# Fitting an antibody to an aspartate-rich face of a fungal barrel

A protein surface covered in carboxylates and small polar side chains is already comfortable in water. A binder that covers it must make up for the hydrogen bonds it displaces, with little exposed hydrophobic surface to help pay the cost. That was the problem posed by this site on an RlpA-like double-psi beta-barrel domain-containing protein from Metarhizium.

Target sequence: MYSITTAVAAILALTLTAKAQTISGQFTHYDIGLVACGETHDNTEMVAAISKDRFGPSTTLCGRKLRIHYEDKSAEVTIVDSCQDCSSSSLDLSPAAFTALVGSHEPGRVDGTWEFI

Starting antibody Fv: VH: DVQLQESGPSLVKPSQTLSLTCSVTGDSITYNSWSWIRKFPGNRLEYMGYVRNKRRFFYNPSLKSRISITRDTSKNQYYLDLNSVTTEDTATYYCANGALDYWGQGTLVTVSA VL: DIVLTQSPATLSVTPGNSVSLSCRASQSVGDDLHWYQQKSHESPRLLIKYATRRASGIPSRFRGRGRGTRFRLSINSVETEDFGMYFCQQHDDILRTFGGGTKLEIK

Nothing was measured: every structure and every effect on binding came from a model's predictions. HC and LC mark residues of the heavy and light chains, numbered sequentially along each chain, and residues without either label belong to the target.

In the starting model, HC R52, HC R55 and HC R56 of CDR-H2 formed salt bridges across an acidic patch comprising D31, D81, D85 and D92. CDR-H1 and CDR-H3 converged on Q84, while the light chain met D53 and the loop from D85 to S88. Each trial was built on the running best and compared with it.

## Trial 1: HC N32V

HC N32, in CDR-H1, lay against Q84 and hydrogen-bonded to it. With valine in its place, the antibody was predicted to bind worse, and the replacement was dropped.

The model could not place the variant with confidence, so there were no new contacts to inspect. Valine is close to asparagine in size but has no polar side-chain atoms, and it probably left Q84 short of a partner.

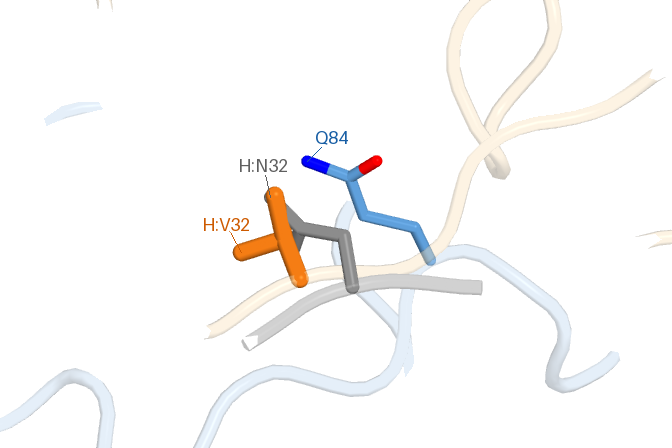
HC N32V beside target Q84, with the old side chain in gray, the new one in orange and the target in blue. Throughout, dashed lines are the polar contacts of just the one model drawn; a bond that most other predictions lack is treated as absent in the text.

## Trial 2: LC Y50N

The ring of LC Y50, in CDR-L2, rested against D53 and S88. Replacing it with asparagine improved predicted binding, and this variant became the running best.

LC N50 stayed against D53 and hydrogen-bonded to its backbone. Elsewhere, HC A99 reached K52, and LC D32 hydrogen-bonded to S88, although it also came close to the like charge of D53. HC Y31 lost L34, and HC R52 lost Y30 and D81. A compact amide may have suited this polar edge better than a ring, but the contacts shifted too widely to credit one bond.

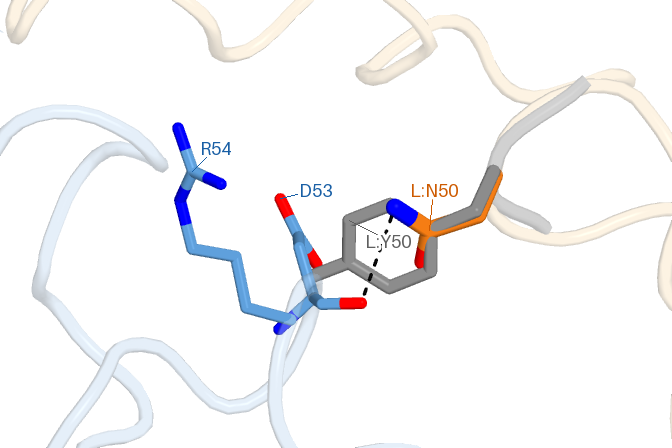
LC Y50N near target D53 and R54, with the old binder laid onto the new pose.

## Trial 3: HC S33F

In the running best, the small side chain of HC S33, in CDR-H1, sat against D85. Phenylalanine brought a large predicted loss and was discarded.

No reliable bound arrangement emerged. A phenyl ring probably needed more room than this spot offered, and it would have crowded a carboxylate without supplying a hydrogen bond.

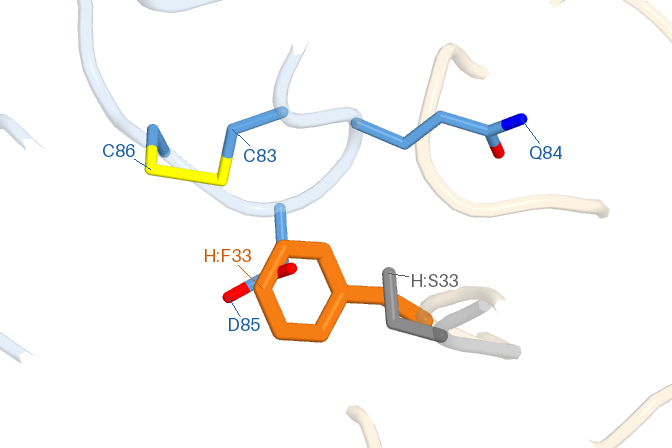
HC S33F with target C83, Q84, D85 and C86, the variant laid onto the earlier design's pose.

## Trial 4: HC Y50T and LC H91F

HC Y50, in CDR-H2, lay against D85 and hydrogen-bonded to both D85 and R109. LC H91, in CDR-L3, contacted C86 and S87 and shared a backbone hydrogen bond with S88. The calculation favored the pair of replacements, and both were carried forward.

HC T50 kept contact with D85 without the hydrogen bonds, and LC F91 rested on S87. HC Y31 recovered L34, while HC R52 regained Y30 and D81 and gave up D85. HC S33 also lost its contact with D85, and HC R56 was no longer close to the like charge of R109. Removing tyrosine's bulk may have let these neighbors settle differently, though neither replacement was tested alone.

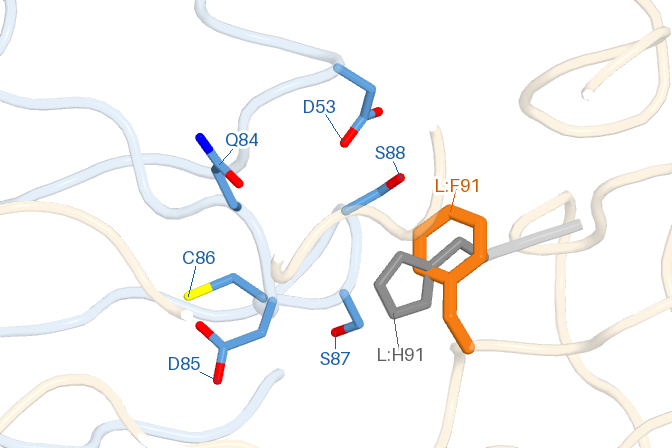
LC H91F with target D53 and the loop from Q84 to S88.

## Trial 5: HC A99T

HC A99, in CDR-H3, nestled against K52 and Q84. Threonine was predicted to be severely damaging, so alanine stayed.

The variant had no dependable placement on the target. Threonine branches right next to the backbone, and that added width may have disturbed the close approach of CDR-H3 to Q84.

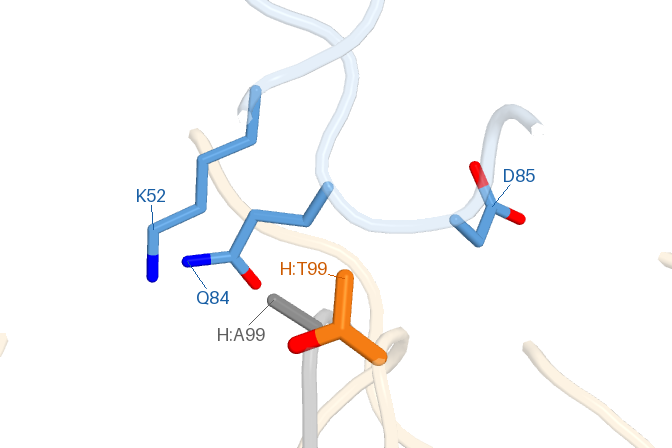
HC A99T alongside target K52, Q84 and D85.

## Trial 6: HC N53D

HC N53, in CDR-H2, touched D31 and hydrogen-bonded to its backbone. The aspartate variant was predicted to bind far worse and was set aside.

Its position on the target was uncertain, but the chemistry suggested a cause. Aspartate has nearly the shape of asparagine, yet it lacks the amide hydrogen-bond donor and would have placed a negative charge beside D31.

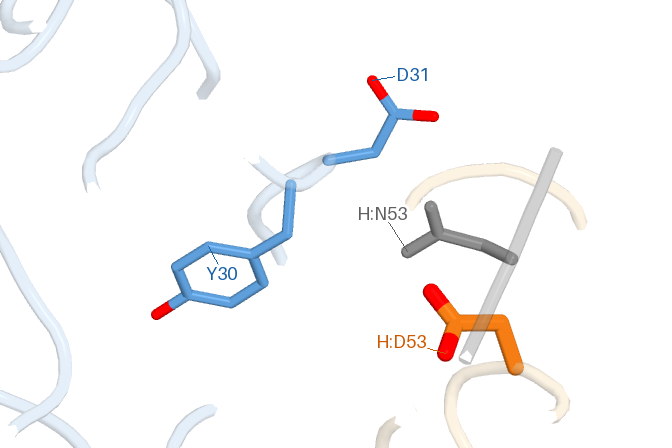
HC N53D next to target Y30 and D31.

## Trial 7: LC F91I and LC R96N

Both positions belong to CDR-L3, where LC F91 rested on S87 and LC R96 lay against D85, hydrogen-bonding to its backbone. Together the replacements reduced predicted binding, and neither was kept.

LC I91 only grazed C86 and S87, and LC N96 made no consistent contact. LC D93 gained a salt bridge to R109, while HC N97 lost its hydrogen bond to Q84. The shorter side chains probably failed to reach the target loop, but the loss could not be divided between them.

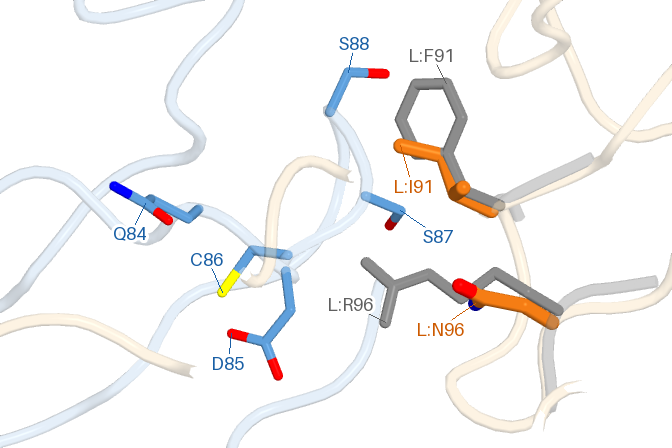
LC F91I and LC R96N facing the target loop from Q84 to S88.

## Trial 8: LC T52S and LC I94Y

LC T52, in CDR-L2, had no lasting contact with the target, whereas LC I94, in CDR-L3, leaned on R109. This combination produced a predicted gain and became the running best.

LC S52 remained out of contact. LC Y94 retained R109 and extended to T28, plausibly because a long, flat ring can cover a strand surface while lying along an arginine. The contacts pointed toward tyrosine as the contributor, although no variant separated it from the serine.

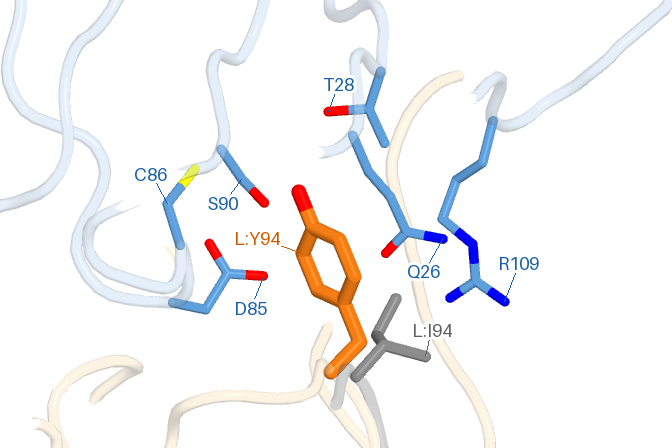
LC I94Y with target Q26, T28, D85, C86, S90 and R109.

## Trial 9: HC N32K and HC N53D

HC N32 still hydrogen-bonded to Q84, and HC N53 to the backbone of D31. Replacing both was strongly disfavored by the calculation, and the asparagines were retained.

The model found no convincing complex. HC N53D had already caused a large predicted loss alone, so this trial showed only that lysine at HC 32 did not rescue it.

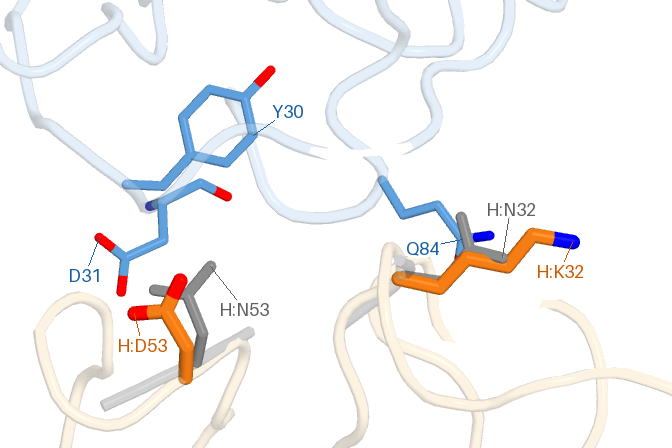
HC N32K and HC N53D with target Y30, D31 and Q84, the variant laid onto the earlier design's pose.

## Trial 10: HC A99S

Besides touching K52 and Q84, HC A99 now hydrogen-bonded to Q84 through its backbone. Serine left predicted binding essentially unchanged, and the running best kept alanine.

HC S99 touched the same residues and hydrogen-bonded to K52, but the bonds to Q84 from its own backbone and from HC N97 disappeared. These changes may have canceled out. Since serine was tolerated, threonine's earlier predicted loss more likely came from its extra methyl branch than from its hydroxyl.

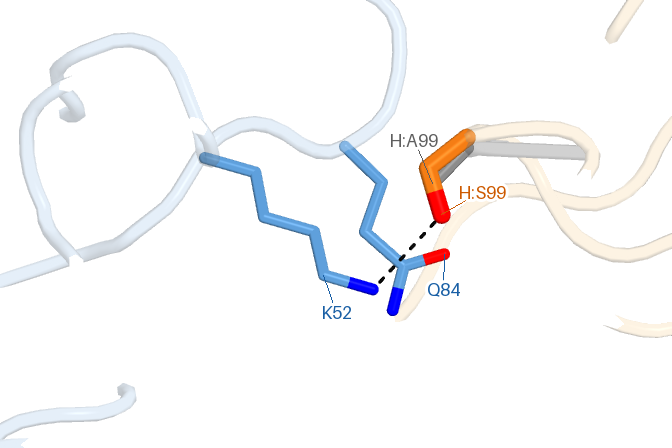
HC A99S beside target K52 and Q84.

## Trial 11: HC R52Q and LC D31G

HC R52 lay against Y30, formed salt bridges with D81 and D92, and hydrogen-bonded to the backbone of S82. LC D31, in CDR-L1, merely brushed S88. Predicted binding fell sharply with the two replacements, and both were rejected.

No trustworthy structure of the complex resulted. Shorter, neutral glutamine could not have reproduced arginine's ion pairs, making it the likelier cause. Glycine might also have loosened CDR-L1, however, and the effects were not separated.

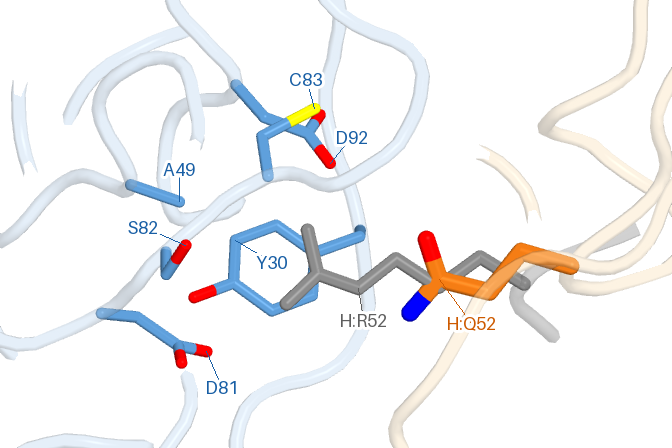
HC R52Q among target Y30, A49, D81, S82, C83 and D92.

## Trial 12: HC Y31I

HC Y31, in CDR-H1, covered G33 and L34. Isoleucine was predicted to be tolerated, with about the same binding, and tyrosine remained in the running best.

HC I31 contacted L34 alone, and HC R52 lost its links to S82 and D92. A nonpolar contact with the leucine seemed sufficient here. The contacts did not explain why the losses at HC R52 carried no evident cost.

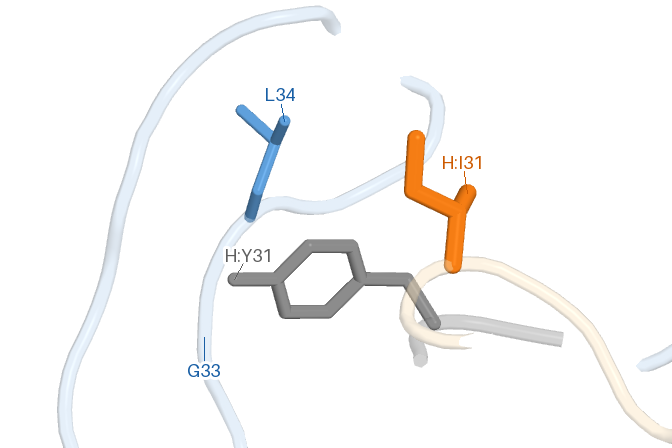
HC Y31I against target G33 and L34.

## Trial 13: LC F91T

The ring of LC F91 still rested on S87. Threonine gave a predicted loss, so phenylalanine was kept.

LC T91 scarcely reached S87, and HC R56 lost its hydrogen bond to T28. Like isoleucine earlier, this smaller, branched residue made only a glancing contact, suggesting that a ring filled the space better. This time the effect could be assigned to LC 91 alone.

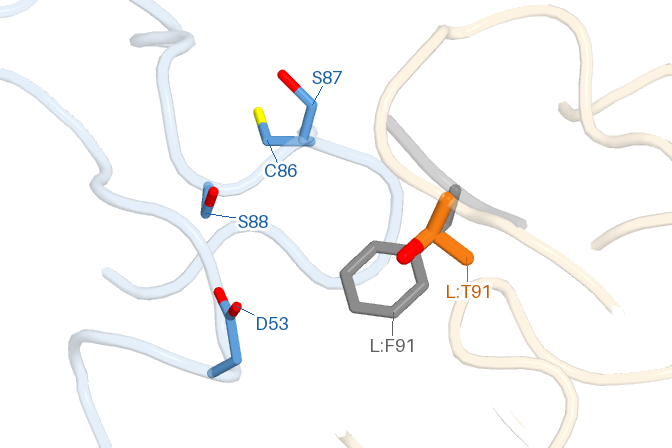
LC F91T with target D53, C86, S87 and S88.

## Trial 14: HC R55S and HC R56Y

HC R55 formed a salt bridge with D31, hydrogen-bonded to H29 and also touched Y30 and P95. HC R56 paired with D85 and D92, hydrogen-bonded to T28 and lay against Y30. The double replacement was predicted to bind much worse and was not adopted.

HC S55 had no persistent contact, and HC Y56 only skimmed T28 and D85. HC R52 picked up D85 but let go of Y30, D81 and S82. Removing both positive charges probably left the acidic patch poorly compensated, though each arginine's share remained unknown.

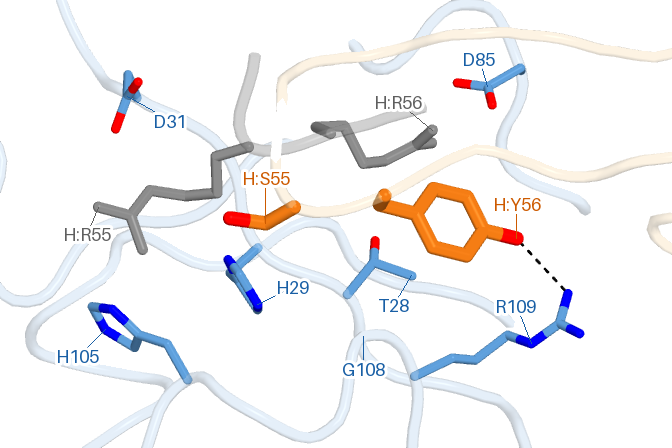
HC R55S and HC R56Y with target T28, H29, D31, D85, H105, G108 and R109.

## Trial 15: LC R96K

LC R96 lay against D85 and hydrogen-bonded to its backbone. Lysine was predicted to be advantageous and was carried forward.

LC K96 preserved the hydrogen bond without the close contact along D85. Its slimmer tip may have fitted more easily while retaining the reach and charge that asparagine lacked, but the contacts alone did not explain the gain.

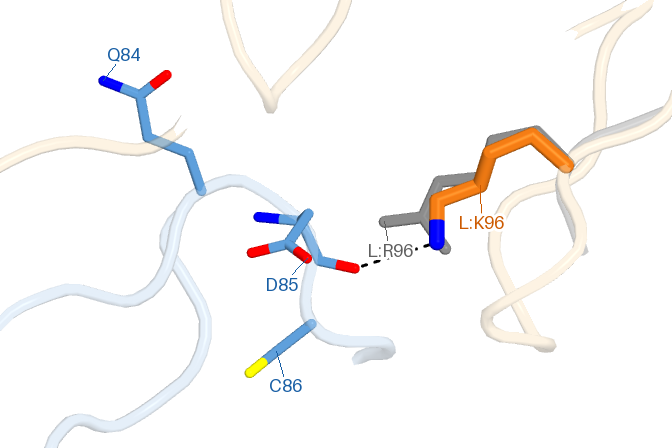
LC R96K near target Q84, D85 and C86.

## The resulting design

The overall best combined HC Y50T with LC Y50N, LC T52S, LC H91F, LC I94Y and LC R96K. It was predicted to bind far better than the starting antibody, with a confidently modelled interface.

Final sequence: VH: DVQLQESGPSLVKPSQTLSLTCSVTGDSITYNSWSWIRKFPGNRLEYMGTVRNKRRFFYNPSLKSRISITRDTSKNQYYLDLNSVTTEDTATYYCANGALDYWGQGTLVTVSA VL: DIVLTQSPATLSVTPGNSVSLSCRASQSVGDDLHWYQQKSHESPRLLIKNASRRASGIPSRFRGRGRGTRFRLSINSVETEDFGMYFCQQFDDYLKTFGGGTKLEIK

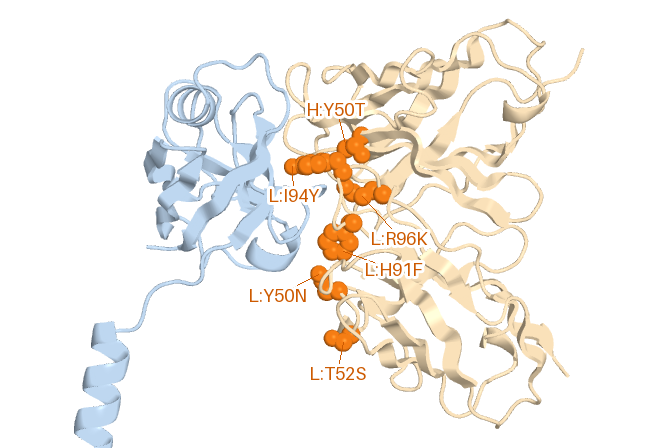
The final complex, with the target in pale blue, the binder in pale orange and side chains that differ from the start as orange spheres.

## What this target wants from a binder

The predictions favored long, positive side chains over the acidic patch, with HC R52 reaching D81 and D92, HC R55 reaching D31, and HC R56 reaching D85 and D92. Beside them, they favored neutral amides at HC 53, for the backbone of D31, and at HC 32, for Q84. CDR-H3 also held Q84, through HC N97 and the backbone of HC G98 and HC A99, while HC D101 paired with K52.

Around Q84 and D85, the calculation preferred compact residues: serine at HC 33, alanine or serine at HC 99, and threonine at HC 50, the last supported only as part of a pair. Lysine at LC 96 suited the backbone of D85. Toward the rim, tyrosine or isoleucine at HC 31 covered L34, and tyrosine at LC 94, also introduced in a pair, spanned Q26, T28 and R109. Asparagine at LC 50 and phenylalanine at LC 91 were favored too, although neither retained a clear target contact in the final model.

The changes to avoid, by these predictions, were stripping arginines from CDR-H2, placing a carboxylate beside D31, trading the amide at HC 32 for a nonpolar group, shrinking LC 91, and crowding Q84 and D85 with a branch at HC 99 or a ring at HC 33.